Engineer: The target is a bacterial Rieske domain-containing protein, or one domain of it: MIERSEALRSKPVGKAAGESTVRIDLGTPSEVRARLPFCINFAGNTWRLCAVDDELVVHDAVCPHALGPLVDEPTEAEQPGQVECPWHGFRFDVRTGRSSDGRRLRLRTPPRLVEDTASGTLTLVMR

The starting binder is a nanobody: DVQLQASGGGSVQAGGSLRLSCVASQNILSFNNIGWYRQVPGSQRERVALIADDDAMYAGSVEGRFTISRDNAKNSIYLQMNNLKPEDSAVYYCRAYKGRYYWGQGTQVTVSS

Co-folded model of the target and the binder:
């Protein structure tokens, strides 16, 4: 499932000259948790937010093999935090980005999810 | 519009062999992946084996004992199950992906000690 919100229409913008950091505000923690799981386009890629054991996790939503969507959680997995590409069945751990099938594929490093103390909102940050 | 028909289940003693078949209503090469799942009552369905392109993947519990294969001329995949154990007893399902998931009906495999 890939969903774009009205808040995502603005382009990510660096603030100061010489900064390469980009940010996007996701909303308060409760607003974000109420939407989980969801995808967001940010910094030239699609990322997925989900909860694993009540912890917020951000991971690459695009399979590195053939670019299929990583939005399905396999129902038989006893280890939480797995996603499966429906195109070729490759599985990845969303916390580490590593293949769960012993393959050499891995997900791109996700943006950091941080809480902005001034606004009390969650923000994705990428350098 | 995609139909999958699984067959070949049955009863066998531990250490024995069975071969499951799944016939698809479309060319096997038209699927992104196709493979075998199994379910024991009260448990979630688990992946046993999957073919995508020319690669096969297996659950750790069956690796070395089961072999998935395909015959494109017959629009079929197979699961050769050797050295069967009681824990392999389950209903086995064929599943394919082409824009969405398609499931065949199950075939029962029962392995007695």

Where does it sit?

Analyst: On the target's loop residues Pro86, Trp87 and His88 and the neighbouring strand residues Glu84, Phe90 and Arg91, using both its CDR loops and its framework. Numbering is sequential along each chain. Every structure and outcome here is computed, not measured.

Engineer: Would Asn33Ser in CDR1 hurt how this binder sticks?

Analyst: No, it's predicted to help. Serine keeps asparagine's hydrogen bonds to the backbone of target Pro86 and Trp87 and adds packing against Trp87. The binder shifts, trading framework contacts, so the smaller side chain may allow better seating. This mutant becomes the parent.

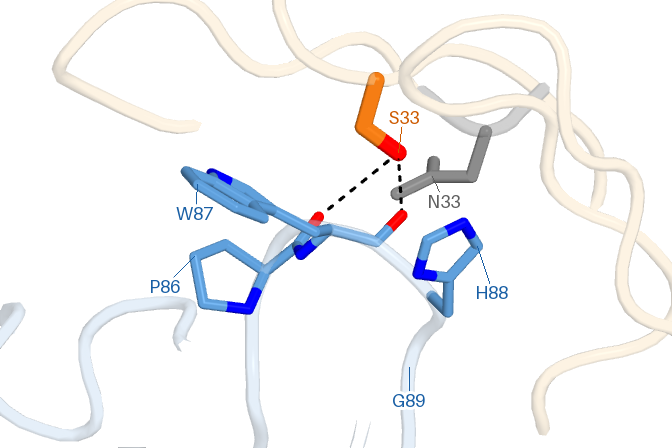
Asn33Ser beside target Pro86, Trp87 and His88, with the old side chain gray, the new one orange and the target's residues blue. Only one of the repeated predictions is pictured each time, with dashes for its possible hydrogen bonds; the text goes by what most predictions agree on, which may be fewer bonds.

Engineer: Does Tyr97His in CDR3 hold on as well?

Analyst: No, predicted binding is far weaker. Tyrosine rests against target Pro86, whereas histidine yields no reliable binding arrangement. Its smaller, more polar ring may cover proline poorly. The parent stays.

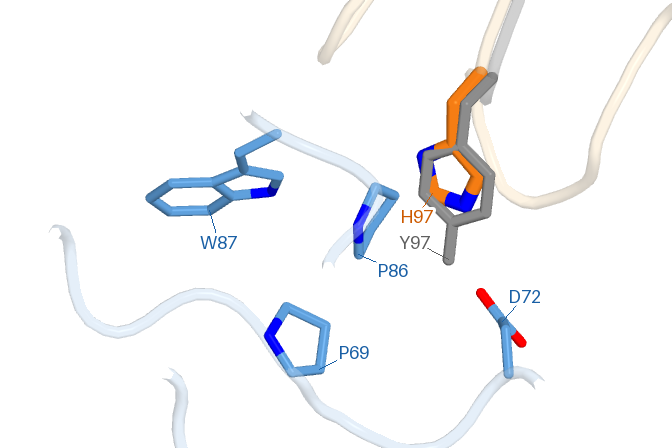
Tyr97His near target Pro69, Asp72 and Pro86.

Engineer: Any benefit from Ala52Ser in CDR2?

Analyst: Yes, a predicted benefit, and it carries forward. Both residues pack against target Trp87 and His88 and hydrogen-bond to His88 through their backbone, so the contacts don't explain the gain.

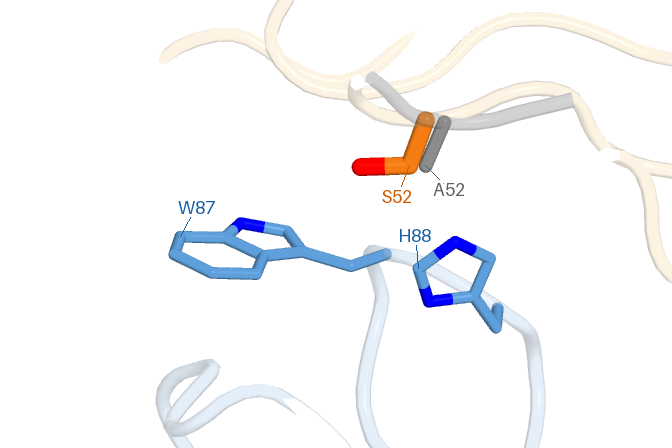
Ala52Ser beside target Trp87 and His88.

Engineer: Would Ser52Gly hurt?

Analyst: Yes, it's predicted to hurt, so serine stays. Glycine only grazes target Trp87 and His88, and binder Ser33 loses its bond to the Trp87 backbone. Removing the side chain probably leaves a gap and loosens the loop.

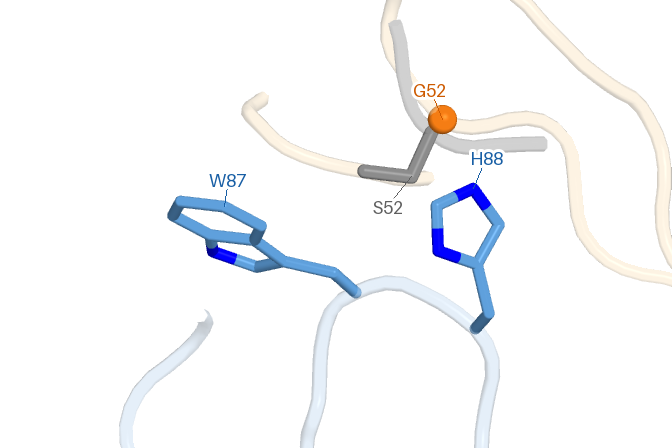
Ser52Gly beside target Trp87 and His88.

Engineer: With Asp55His and Met57His in CDR2, does it hold on as well?

Analyst: No, less well in the model, and both are dropped. Position 55 loses its backbone hydrogen bond to target His88, while 57 still packs against target His88 and Phe90. Binder Ser33 again loses its bond to target Trp87. Either change could be responsible.

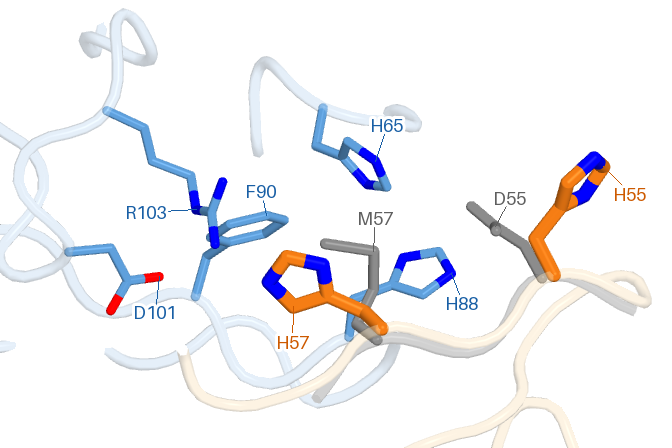
Asp55His and Met57His near target His65, His88 and Phe90.

Engineer: Any benefit from Tyr97Phe with Tyr101Trp, both in CDR3?

Analyst: None, they're a large predicted liability. In the parent, both tyrosines lie against target Pro86, and Tyr97 hydrogen-bonds to target Asp72. The mutant has no dependable placement, perhaps from the lost hydroxyl or tryptophan's bulk. Both tyrosines stay.

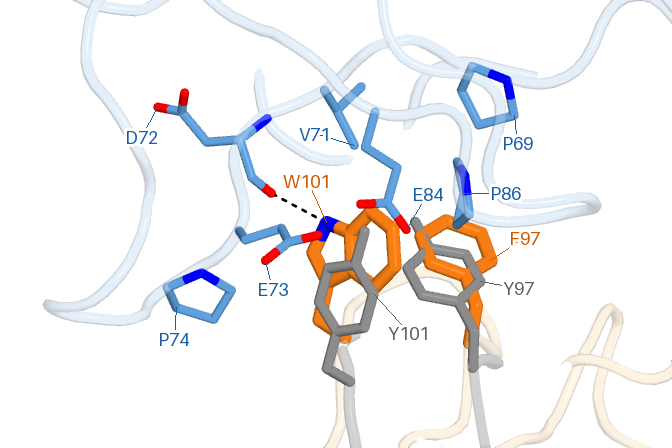
Tyr97Phe and Tyr101Trp near target Asp72, Glu84 and Pro86.

Engineer: Would Asn32Lys in CDR1 hurt?

Analyst: No, it should help, according to the model. Asparagine only brushes target Trp87, while lysine packs against it, plausibly laying its long carbon chain along the ring. Binder Tyr97 also gains contact with that tryptophan. This is the new parent.

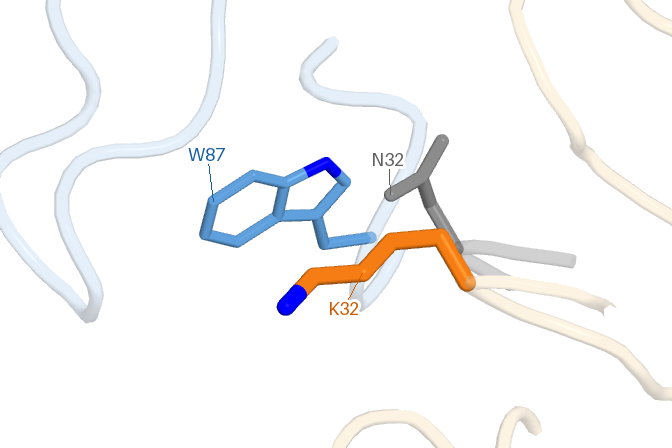
Asn32Lys beside target Trp87.

Engineer: Does Leu50Thr in CDR2 hold on as well?

Analyst: No, predicted binding weakens, so leucine stays. Threonine still touches target His88 and adds a hydrogen bond to its backbone, and binder Arg95 gains a salt bridge to target Glu84. Leucine's larger nonpolar surface may be worth more than those additions.

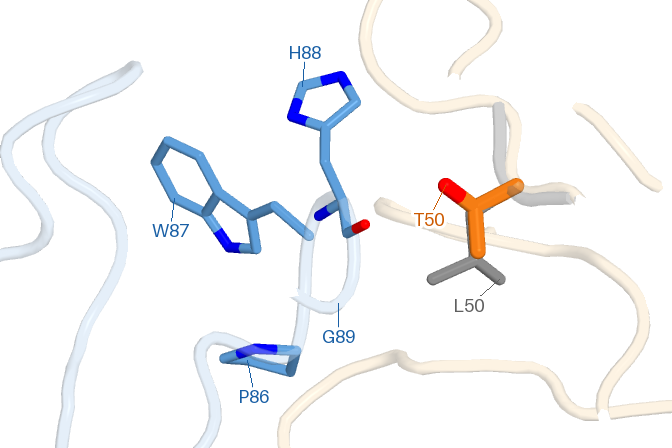
Leu50Thr near target Trp87, His88 and Gly89.

Engineer: Any benefit from Ser33Ala?

Analyst: No predicted benefit, no harm. Alanine gives up the bonds to the backbone of target Pro86 and Trp87 but still packs against Trp87. Binder Arg95 gains contacts with target Glu84 and Pro86, which may compensate. The parent keeps serine.

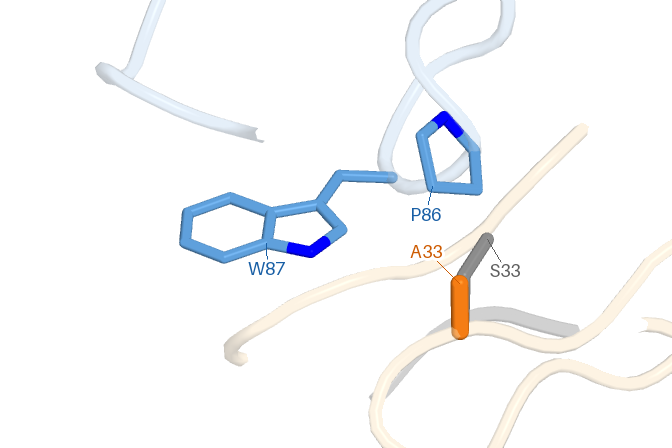
Ser33Ala beside target Pro86 and Trp87.

Engineer: Would Lys32Val with Tyr97Met hurt?

Analyst: Yes, they're predicted to hurt badly. The parent's lysine and tyrosine both lean on target Trp87, the tyrosine also on Pro86, and the mutant finds no convincing fit. Lost reach or the lost ring could explain it. Neither change is kept.

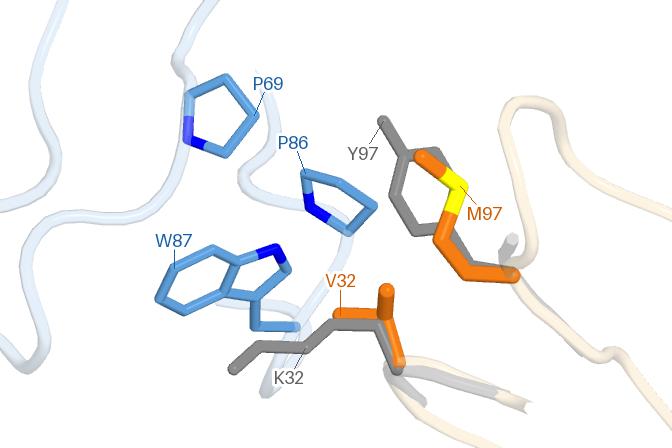
Lys32Val and Tyr97Met, laid onto the parent's pose, near target Pro86 and Trp87.

Engineer: With Ile51Leu in CDR2 and Tyr101Phe, does it hold on as well?

Analyst: No, far less well in the model, so the parent stands. Position 51 remains marginal to target Trp87, and phenylalanine packs against target Asp72 and Pro86 as tyrosine does. Elsewhere, bonds to target Trp87 and Glu78 disappear while others form. The contacts don't clearly explain so large a drop.

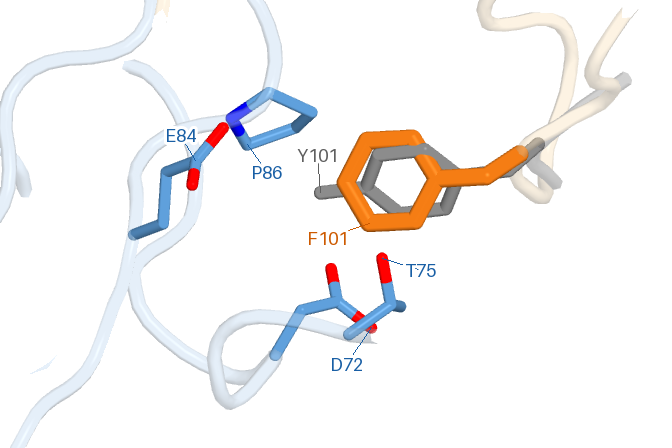
Tyr101Phe near target Asp72, Glu84 and Pro86.

Engineer: Any benefit from Ser33Glu?

Analyst: None, it's a severe predicted liability and is discarded. Serine nestles against the backbone of target Pro86 and Trp87, but glutamate gives no trustworthy complex. A longer, charged side chain probably cannot fit there.

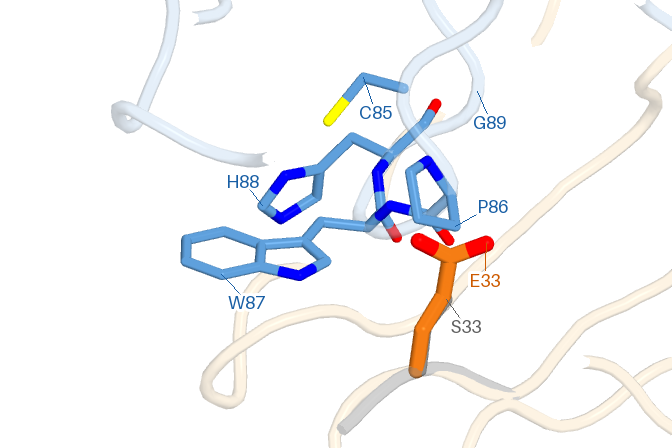
Ser33Glu, laid onto the parent's pose, near target Pro86, Trp87 and His88.

Engineer: Would Ser33Tyr with Tyr58Asp in CDR2 hurt?

Analyst: Yes, predicted binding falls sharply, and neither is kept. The parent bonds to the target's loop through Ser33 and to target Arg103 through Tyr58's backbone, while the mutant has no reliable placement. Crowding at 33 is plausible, but the changes aren't separated.

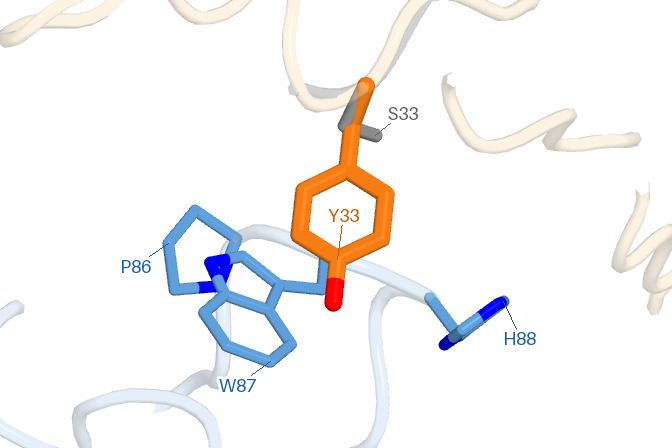
Ser33Tyr, laid onto the parent's pose, near target Pro86, Trp87 and His88.

Engineer: Does Ser33Arg hold on as well?

Analyst: No, it's predicted to be far weaker, so serine stays. Serine's close fit against target Pro86 and Trp87 gives way to an uncertain arrangement. Since both charges fare badly, size is the likelier problem.

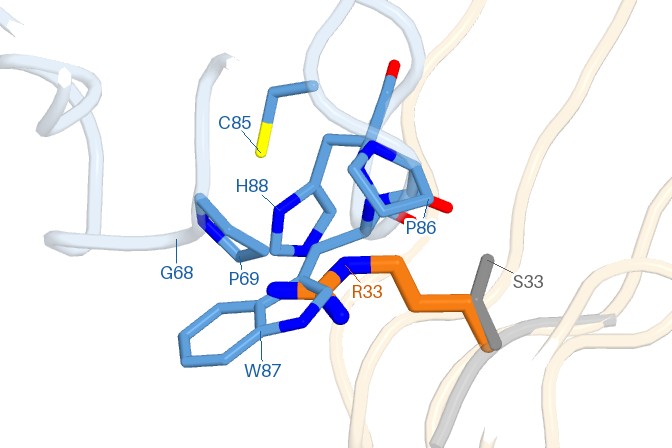
Ser33Arg, laid onto the parent's pose, near target Pro69, Pro86 and Trp87.

Engineer: Any benefit from Asp55Glu with Met57Ile?

Analyst: Yes, a predicted benefit, making this the parent. The longer glutamate keeps the backbone bond to target His88 and reaches target His65 with a hydrogen bond. Isoleucine loses methionine's contact with His65 but still packs against target His88 and Phe90. Binder Tyr101 also gains a bond to target Asp72. Neither change can be credited alone.

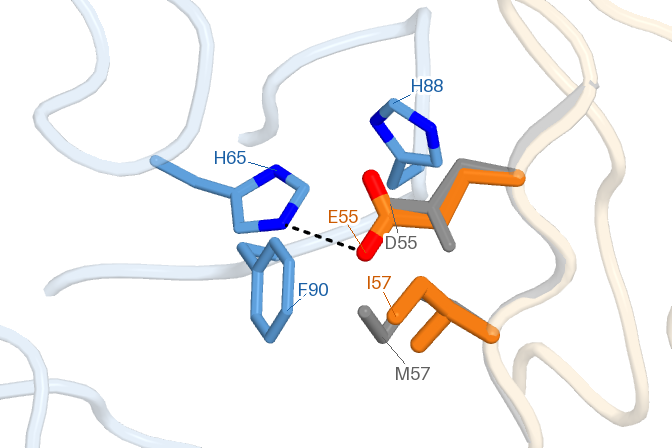
Asp55Glu and Met57Ile near target His65, His88 and Phe90.

Engineer: Would going back with Ser33Asn hurt?

Analyst: Yes, it's predicted to hurt greatly, and serine remains. Asparagine keeps the bonds to the backbone of target Pro86 and Trp87 but loses the Trp87 packing. The binder shifts, exchanging framework hydrogen bonds to target Glu76, Glu78 and Glu84 for other contacts. Even modest bulk here seems to unseat it.

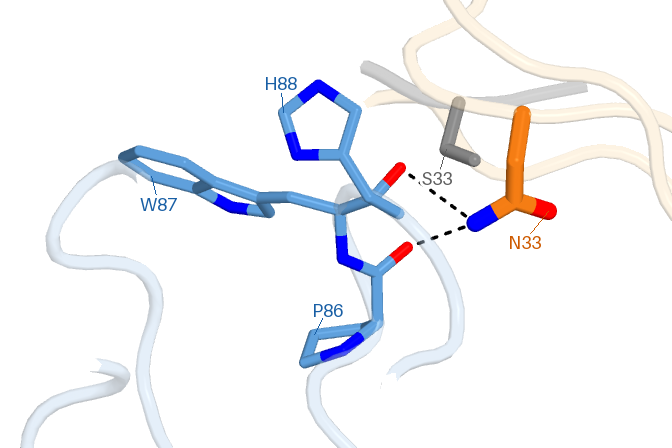
Ser33Asn beside target Pro86, Trp87 and His88.

Engineer: Does Ile57Val hold on as well?

Analyst: Yes, about as well in the model. Both pack against target His88 and Phe90, so isoleucine's extra carbon seems dispensable. The parent is unchanged.

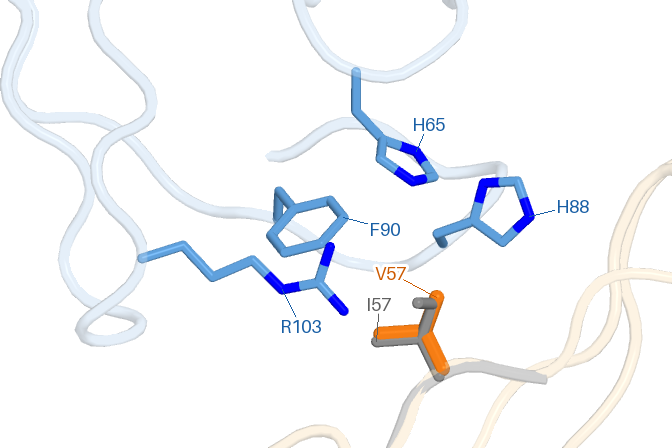
Ile57Val near target His65, His88 and Phe90.

Engineer: Any benefit from Ser52Gln with Tyr101Ile?

Analyst: None, the pair is a large predicted liability and is dropped. Glutamine still contacts target Trp87 and His88, but the backbone bonds from binder positions 52 and 55 to His88 go. Isoleucine loses tyrosine's hold on target Asp72 and Pro86. Either loss could matter.

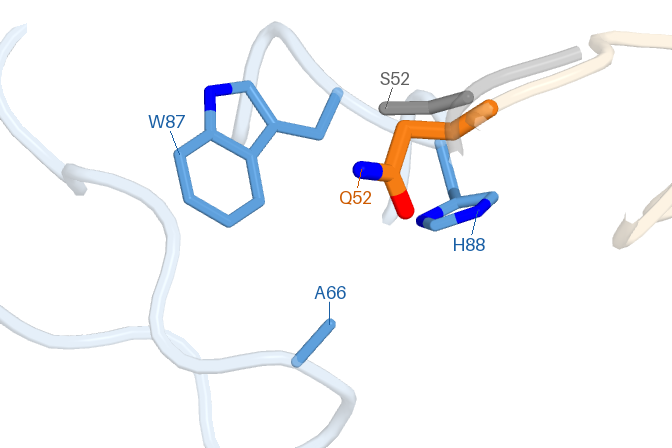
Ser52Gln near target Ala66, Trp87 and His88.

Engineer: Would Asp53Asn in CDR2 hurt?

Analyst: No, likely no real effect on predicted binding. Aspartate skims target Trp87, and asparagine skims Trp87 and Ala66, so charge probably matters little at this edge. The parent stays.

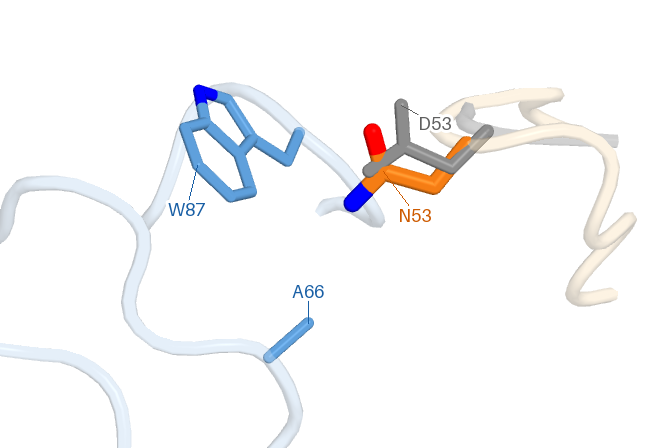
Asp53Asn near target Ala66 and Trp87.

Engineer: Which design is best overall?

Analyst: The one carrying Asn32Lys, Asn33Ser, Ala52Ser, Asp55Glu and Met57Ile, predicted to bind far better than the start, with a confidently modelled interface: DVQLQASGGGSVQAGGSLRLSCVASQNILSFKSIGWYRQVPGSQRERVALISDDEAIYAGSVEGRFTISRDNAKNSIYLQMNNLKPEDSAVYYCRAYKGRYYWGQGTQVTVSS

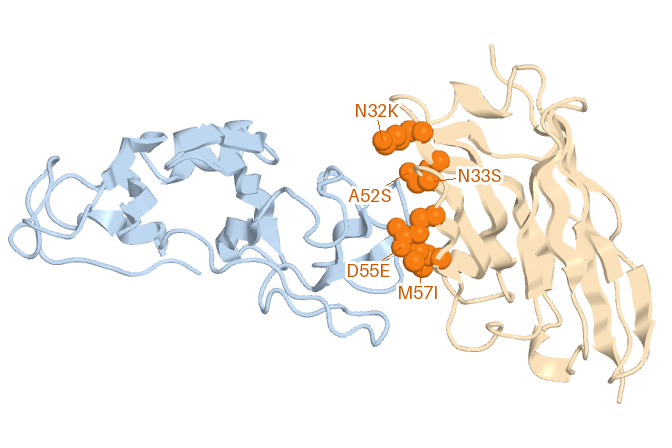
The final complex, target pale blue and binder pale orange, with side chains that differ from the start as orange spheres.

Engineer: So what does this target want from a binder?

Analyst: The predictions favor a close fit around its Pro86, Trp87 and His88. On the binder, that means serine or alanine at 33, serine at 52, lysine at 32 against the tryptophan, and leucine at 50 against the histidine. They favor glutamate at 55, reaching target His65, paired with isoleucine or valine at 57 against target Phe90. Tyrosines at 97 and 101 cover target Pro86, though 101 is only ever changed alongside another position. The framework adds modelled salt bridges, from Arg45, Glu46 and Arg47 to target Glu76, Arg91 and Asp101 respectively.

The predictions argue against anything larger than serine at 33, glycine at 52, replacing either CDR3 tyrosine, and trading leucine's packing at 50 for threonine's hydrogen bond.